Mutating a minibinder against thiamine diphosphokinase

Target, thiamine diphosphokinase: MKVILFAGAEIKEYDFCKKYIENTDIIVCCDGGIGHTRALALTPDYILGDFDSCKKEDLQYYKNLNIPIKTVPTHKDETDMELGLDFAIELGANDIVIFGGIGSRFDHTLANAHLLLRVLKKRVRARLVDEKNCVELIDSSIVIEGEKGDLVSTIPLSMEVTGITLEGFAYPLTNHTLTIDDDIVAVSNVMLQKQCKISIKTGYLFVIQSKD

Starting minibinder, 63 residues: SIKERQLDALQQAMNTLMQGAMDLVDLKAEMTDPGQQEQAMQIRDELIEAAGKAKALKDRVAQ

Structure prediction before any mutation:
């Protein structure tokens, strides 16, 4: 089951979302994320949060449609993305795409990227997405889809990542080790084909598909 | 219109099925028997699948 999770960070232009959303997907909104589904003319399957910072007309619109809403207590310690991820896992998600989790507050964005480790440890695929970025965390292998010329960065989350092998890139690697403090960072590699493979032996590696 | 009532009825069916799935997730959290927890999650999966079928029918009616 695939879940589309809308969190509350600003989204200026929505066309990029459409390629990630399929009719069979479960749509979940956290707090201000209901503004995004209103703008996209989407109907969420679930709405979660305390709703202190969302537009009242958006919440009332979905209440009038009887959309399932779970109100979180005001003093809950979890972030809205963390709450939404835990809920998606409890629903039985094996693939989660998060919109509205990358924003102007770097502390929130960094914390949200680290939450990808929680989801990976439960053997659930998760992608943190905005207009210019698709962030995924791996501990084994992935085949990424794109176009020739697409930018891809591989950034350690763990202190060490071993066995890094990059296939189909302008700057290939074979069984390479990176540490988090290496001077050589594997940023802005380039896809030479529509499908490229990234594999590692040990550790946790961010795979970030980006646009300038 | 008749079409609007059909779309509303399908949306209400979806909402009911998805609320039931949420209720079973909450029920699992109160259970201690792993066999009963597994049965509750199997019913949750059936409710979500049924909601997906209702959504597919709603999309066809909307055309």
């Amino acid at each position: 089951m695939k879940v589309i999770l809308f969190a509350g960070a600003e989204i200026k232009e929505y066309d990029f979302c459409k390629k990630y959303i399929e009719n069979t997907d479960i749509i979940v909104c956290c707090d201000g994320g209901i503004g995004h589904t209103r703008a996209l003319a989407l109907t969420p399957d679930y709405i979660l949060g305390d709703f202190d910072s969302c537009k009242k007309e958006d919440l009332q619109y979905y209440k009038n449609l009887n959309i399932p809403i779970k109100t979180v207590p005001t003093h809950k310690d979890e972030t809205d993305m963390e709450l939404g991820l835990d809920f998606a896992i409890e629903l039985g998600a094996n693939d989660i795409v998060i919109f509205g989790g990358i924003g102007s507050r770097f502390d929130h964005t960094l914390a949200n990227a680290h939450l990808l480790l929680r989801v990976l440890k439960k053997r659930v695929r998760a992608r943190l997405v905005d207009e210019k970025n698709c962030v995924e965390l791996i501990d084994s292998s992935i085949v990424i889809e794109g176009e020739k010329g697409d930018l891809v960065s591989t950034i350690p989350l763990s202190m060490e990542v071993t066995g890094i092998t990059l296939e189909g890139f302008a700057y290939p690697l074979t069984n390479h080790t990176l540490t988090i403090d290496d001077d050589i960072v594997a940023v802005s590699n380039v896809m030479l084909q529509k499908q490229c493979k990234i594999s590692i032996k040990t550790g946790y590696l961010f795979v970030i598909q980006s646009k300038d | 219109s008749i079409k609007e009532r059909q779309l509303d009825a399908l949306q209400q069916a979806m909402n009911t099925l998805m609320q039931g799935a949420m209720d079973l997730v909450d029920l699992k959290a109160e259970m201690t028997d792993p066999g009963q927890q597994e049965q509750a999650m199997q019913i949750r999966d059936e409710l979500i699948e049924a909601a997906g079928k209702a959504k597919a029918l709603k999309d066809r009616v909307a055309q």

The site combines target strand residues, including Ile26, Tyr46 and Lys70, with neighbouring loops and helices. The binder's first helix runs from target Leu65 and Asn66 past Tyr46 to Phe87 and Glu90, while its second meets target Leu91, Met1, Asn23 and Asp25. All structures and binding effects described here are computed, not measured. Each candidate is compared with the parent, the best design so far.

1. What happens when the starting binder takes M18A in helix 1 and R44A in helix 2? Result: Binding is predicted to weaken greatly, and the parent stays. Binder Met18 lies against target Ile26, Asp45 and Tyr46, while binder Arg44 hydrogen bonds to the backbone of target Glu90 and Leu91. With both cut to alanine, no reliable binding arrangement emerges, and the two effects cannot be separated.

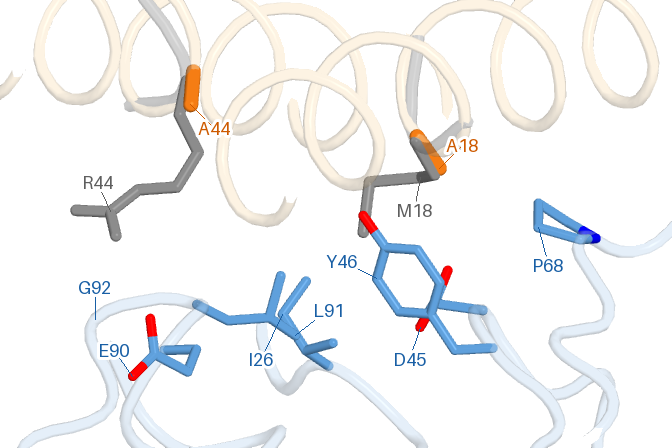
M18A and R44A overlaid on the parent's pose near target Tyr46, Glu90 and Leu91, with old side chains gray, new ones orange and target residues blue. These views use one predicted model apiece and draw its polar contacts as dashes; the text follows the consensus of the predictions, so the two can differ.

2. How does N15Y, in helix 1, affect binding? Result: It is expected to reduce affinity sharply and is dropped. Binder Asn15 hydrogen bonds to the backbone of target Leu65 and Asn66 and rests against Ile67 and Pro68. The tyrosine candidate cannot be placed with confidence, perhaps because a bulky ring cannot replace a small amide so close to the target backbone.

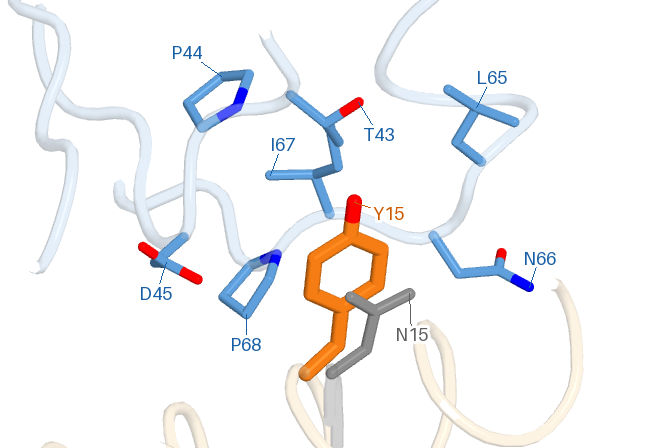
N15Y beside target Leu65, Asn66, Ile67 and Pro68.

3. What does M14K do in helix 1? Result: It is predicted to strengthen binding, and this candidate becomes the parent. Binder Met14 only grazes target Asp45, whereas Lys14 forms a salt bridge with it. Pairing these charges probably explains the gain, which comes even though binder Lys55 loses its hydrogen bond to the backbone of target Asn23.

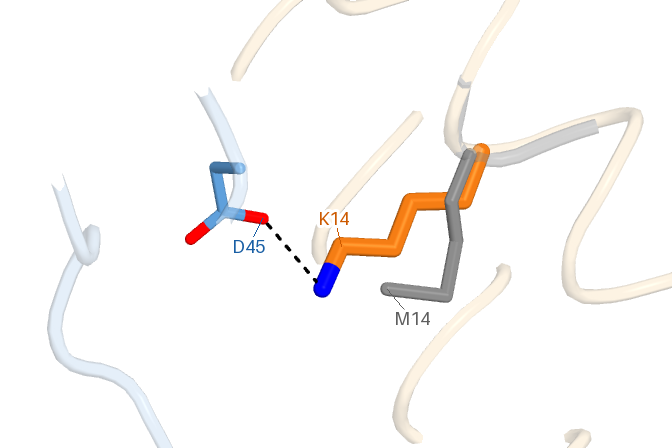
M14K beside target Asp45.

4. What follows from combining M18A in helix 1 with A51I in helix 2? Result: The pair is expected to enhance affinity, and both mutations join Lys14 in the new parent. Binder Ala18 keeps the packing and backbone hydrogen bond with target Tyr46 but gives up Ile26 and Asp45. Target Ile26 is now covered by binder Ile48 and by Ile51, where alanine had no lasting contact. Binder Lys55 gains a salt bridge to target Asp45, while some packing against target Asn66 and Pro68 disappears. Helix 2 seems to take over a hydrophobic contact from helix 1, though neither mutation can be credited alone.

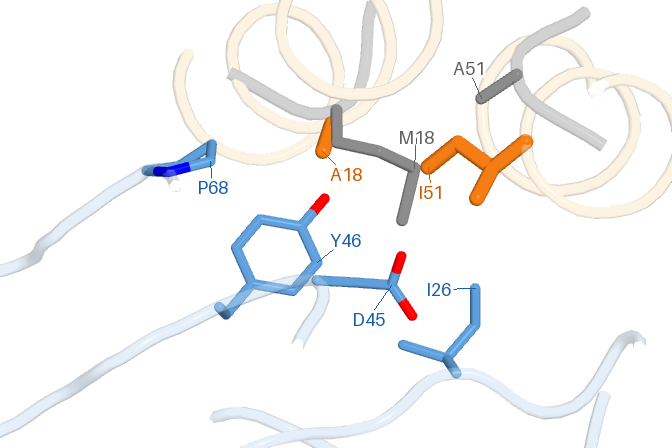
M18A and A51I with target Ile26, Asp45, Tyr46 and Pro68.

5. How does a candidate with M22V in helix 1 and I51M in helix 2 fare? Result: Binding is predicted to weaken, so the parent stays. Binder Val22 still meets target Tyr46 and Phe87 but lacks methionine's reach to Lys70. Binder Met51 lies against target Asp45 and Tyr46 instead of Ile26, which also loses its contact with binder Ile48. Either mutation could be responsible.

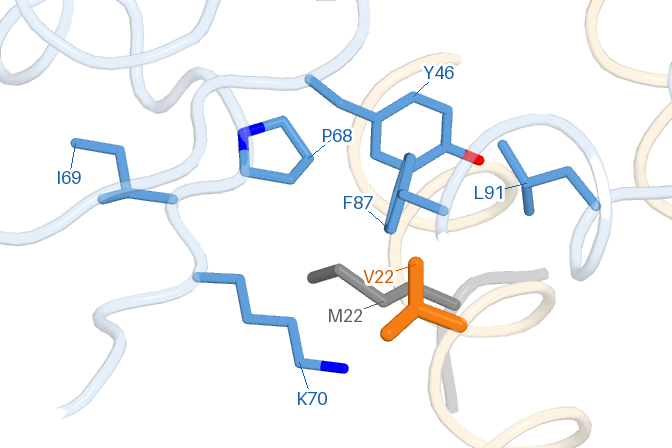
M22V near target Tyr46, Lys70 and Phe87.

6. What is the effect of E46L in helix 2? Result: Predicted affinity is essentially unchanged, and the mutation is not kept. Neither glutamate nor leucine at this binder position makes a lasting contact with the target.

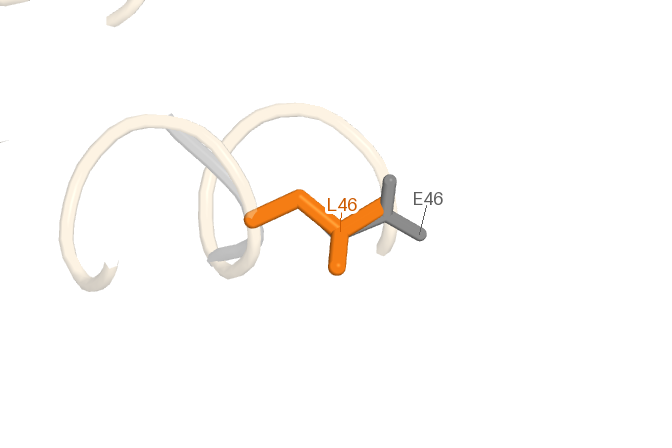
E46L, with no target residue close enough to draw.

7. What do D45V and D59H do together in helix 2? Result: Binding is expected to stay about the same, and the parent is retained. Binder Asp45 only brushes target Leu91, and valine makes no stable contact. Binder His59 touches and hydrogen bonds to target Asn23 just as Asp59 does, which may explain the tolerance.

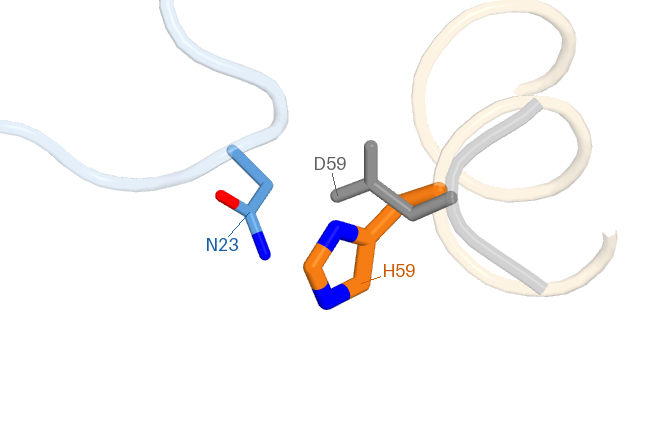
D59H beside target Asn23.

8. How does binding respond to A18M in helix 1 with D59Q in helix 2? Result: The pair is expected to reduce affinity and is set aside. Binder Gln59 preserves the contacts with target Asn23. Binder Met18 spreads across target Ile26, Asp45, Tyr46, Pro68 and Leu91, but its backbone hydrogen bond to Tyr46 is missing. Target Lys70 also loses its packing with binder Met22 and its salt bridge with binder Asp26. Wider contact at one position may come at its neighbours' expense.

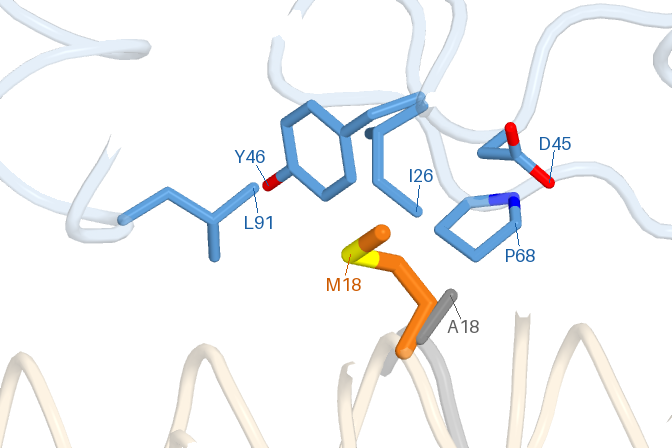
A18M among target Ile26, Asp45, Tyr46, Pro68 and Leu91.

9. What happens with N15D and V25S, both in helix 1? Result: Binding is predicted to weaken greatly, and neither is kept. In the parent, Asn15 hydrogen bonds to the backbone of target Leu65 and Asn66, and Val25 rests on target Glu90 and Leu91. The candidate has no dependable modelled placement. Aspartate lacks the amide's hydrogen bond donor and serine offers less nonpolar surface, so either could contribute.

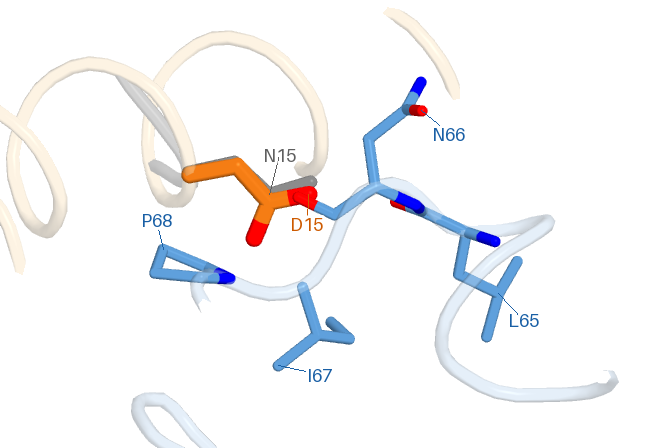
N15D overlaid on the parent's pose beside target Leu65, Asn66, Ile67 and Pro68.

10. What comes of Q12E with A18L in helix 1? Result: This candidate is expected to reduce affinity, leaving the parent in place. Binder Gln12 hydrogen bonds to target Asn66 and the Leu65 backbone, whereas Glu12 hardly reaches Asn66. Binder Leu18 touches target Tyr46 and Leu91 but lacks the backbone hydrogen bond. Binder Asn15 also loses its bond to target Leu65, so the cost may be shared among several positions.

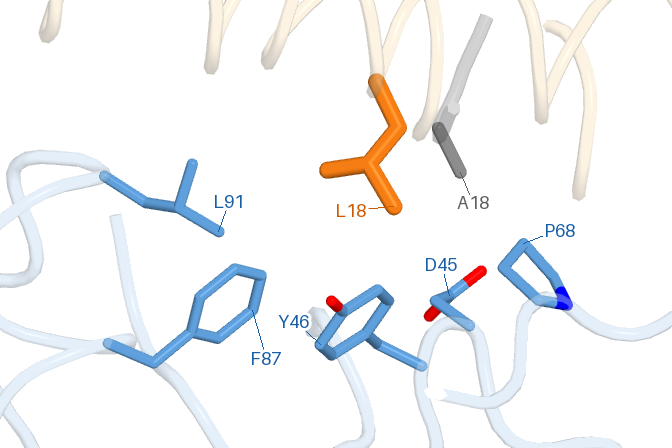
A18L near target Tyr46, Phe87 and Leu91.

11. How does K55Y in helix 2 compare with the parent? Result: It is predicted to weaken binding markedly and is discarded. Binder Lys55 hydrogen bonds to the backbone of target Asp25 and forms a salt bridge with target Asp45. Tyr55 replaces both with packing against target Asn23. This acidic patch appears to favor a flexible, positively charged side chain over a neutral ring.

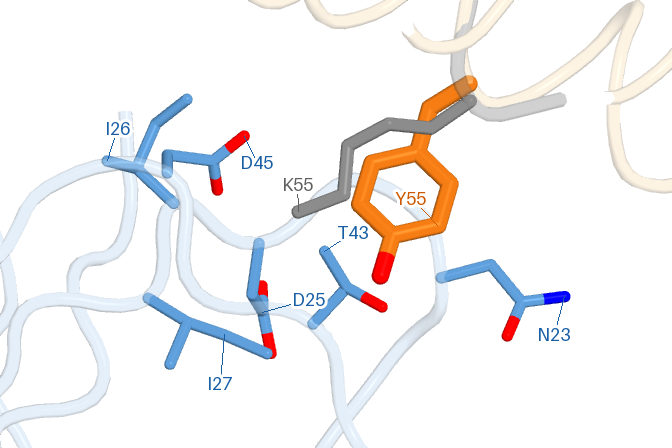
K55Y near target Asn23, Asp25 and Asp45.

12. What does D59Q do alone? Result: Predicted binding is about the same, and the parent stays. Binder Gln59 maintains the hydrogen bond and packing with target Asn23. This points to A18M as the likely source of the loss in candidate 8.

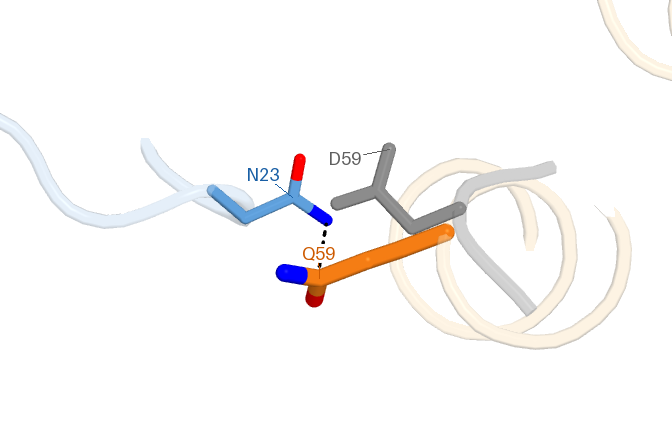
D59Q beside target Asn23.

13. What if A18M is paired with D59L? Result: The combination is predicted to weaken binding and is not carried forward. Binder Leu59 touches target Asn23 but loses the hydrogen bond. Binder Met18 again trades its backbone bond to target Tyr46 for broader packing, while binder Met22 and Val25 lose target Lys70 and Leu91, respectively. The pattern resembles candidate 8, although Leu59 may contribute.

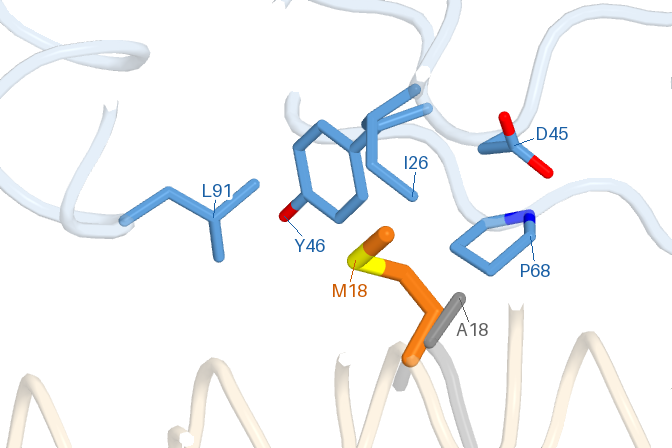
A18M with target Ile26, Asp45, Tyr46, Pro68 and Leu91.

14. How does A18F fare on its own? Result: It is expected to reduce affinity greatly, so Ala18 stays. Binder Phe18 contacts target Ile26, Asp45, Tyr46, Phe87 and Leu91, yet the backbone hydrogen bond to Tyr46 disappears. Binder Met22 and Asp26 lose target Lys70, and binder Ile51 loses target Ile26. With Ile51 present, a large ring probably crowds the interface and displaces other contacts.

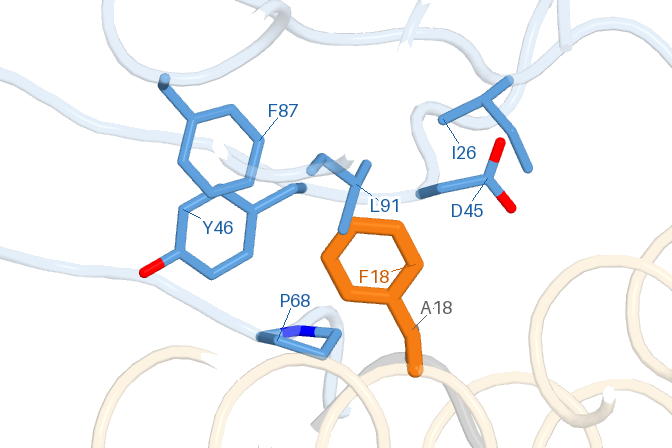
A18F among target Ile26, Tyr46, Phe87 and Leu91.

15. What does the charge reversal K53E do in helix 2? Result: Little change in affinity is expected, and the parent is retained. Binder position 53 has no persistent target partner with either charge.

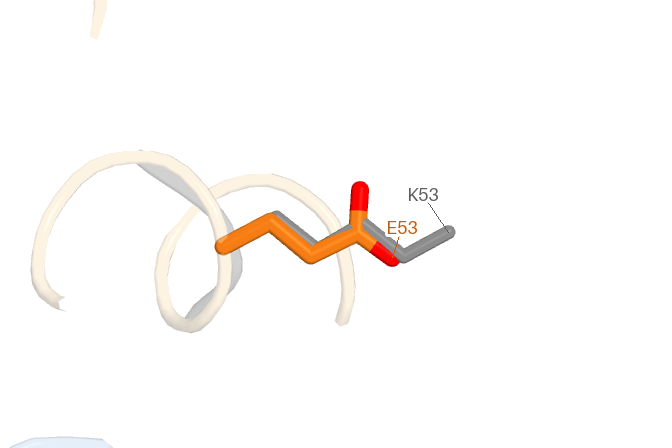
K53E, with no target residue near enough to show.

16. How does Q11A in helix 1 affect the design? Result: Predicted binding holds roughly level, and the mutation is not adopted. Binder Gln11 only skims target Thr43 and Ile67, and alanine makes no regular contact. Binder Gln12 loses its bond to the target Leu65 backbone, and binder Asn15 its packing against target Ile67. The contacts do not explain why these losses are tolerated.

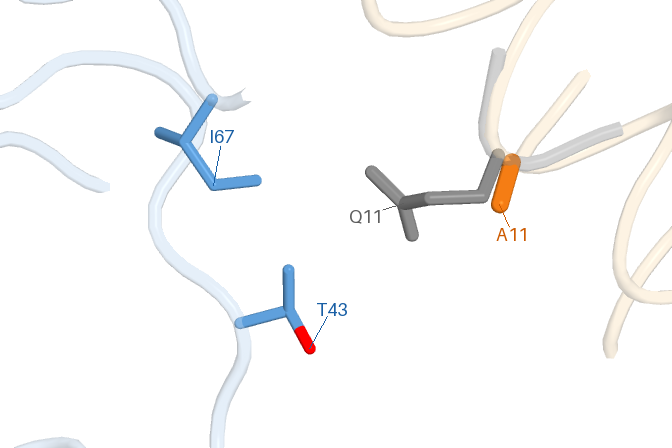
Q11A near target Thr43 and Ile67.

17. What follows from K28N in helix 1? Result: Affinity is expected to remain much the same, so the parent stays. Neither Lys28 nor Asn28 of the binder engages the target consistently.

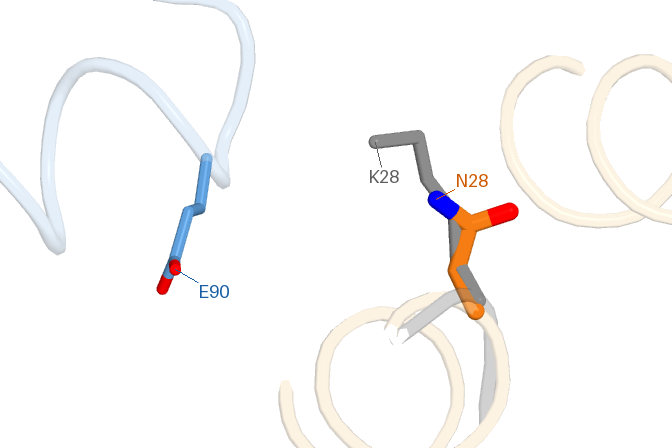
K28N near target Glu90.

18. What happens when I2E accompanies A18M in helix 1? Result: Binding is predicted to weaken, and the pair is dropped. Binder position 2 has no stable target contact before or after. Binder Met18 once more packs widely without the backbone bond to target Tyr46, and binder Met22 and Asp26 lose target Lys70. The recurrence with different partner mutations suggests that methionine is too large here alongside Ile51.

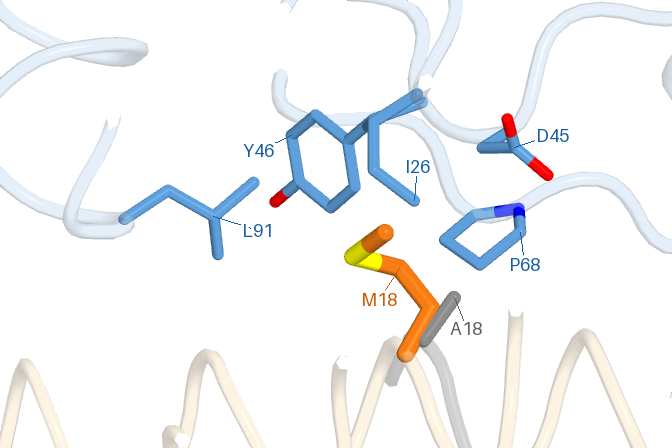
A18M beside target Ile26, Asp45, Tyr46, Pro68 and Leu91.

The best design is candidate 4, carrying M14K, M18A and A51I: SIKERQLDALQQAKNTLAQGAMDLVDLKAEMTDPGQQEQAMQIRDELIEAIGKAKALKDRVAQ

It is predicted to bind far more strongly than the starting design, and its interface is modelled with confidence.

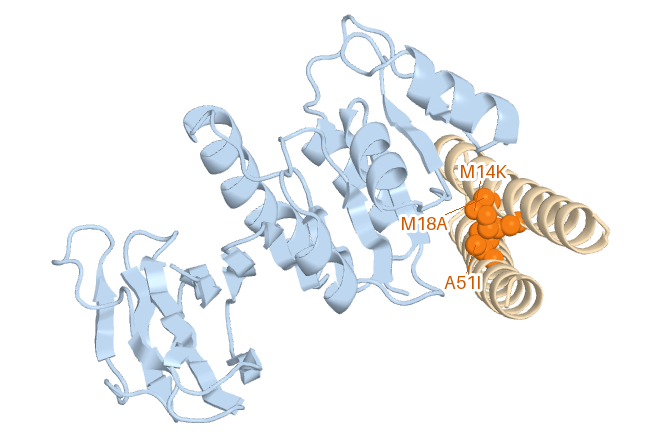
The final complex, with the target pale blue, the binder pale orange and the side chains changed by M14K, M18A and A51I as orange spheres.

The predictions favor binder lysines at 14 and 55 to pair with target Asp45, and a small Ala18 against target Tyr46 combined with a hydrophobic Ile51 on target Ile26. They also favor keeping the binder amides Gln12 and Asn15 beside target Leu65 and Asn66, and nonpolar Met22 and Val25 toward target Phe87 and Leu91, although of these only Asn15 is changed alone. The best model also retains binder Asp26 paired with target Lys70, binder Arg44 bonded to the backbone of target Glu90 and Leu91, and binder Ile48 on target Met1 and Ile26.

Binder positions 11, 28, 45, 46, 53 and 59 accept at least one substitution with little predicted effect. The predictions disfavor tyrosine at 15 or 55, removing the Met18 and Arg44 side chains together, and bulk at 18 once Ile51 is present, even when the larger side chain touches more of the target.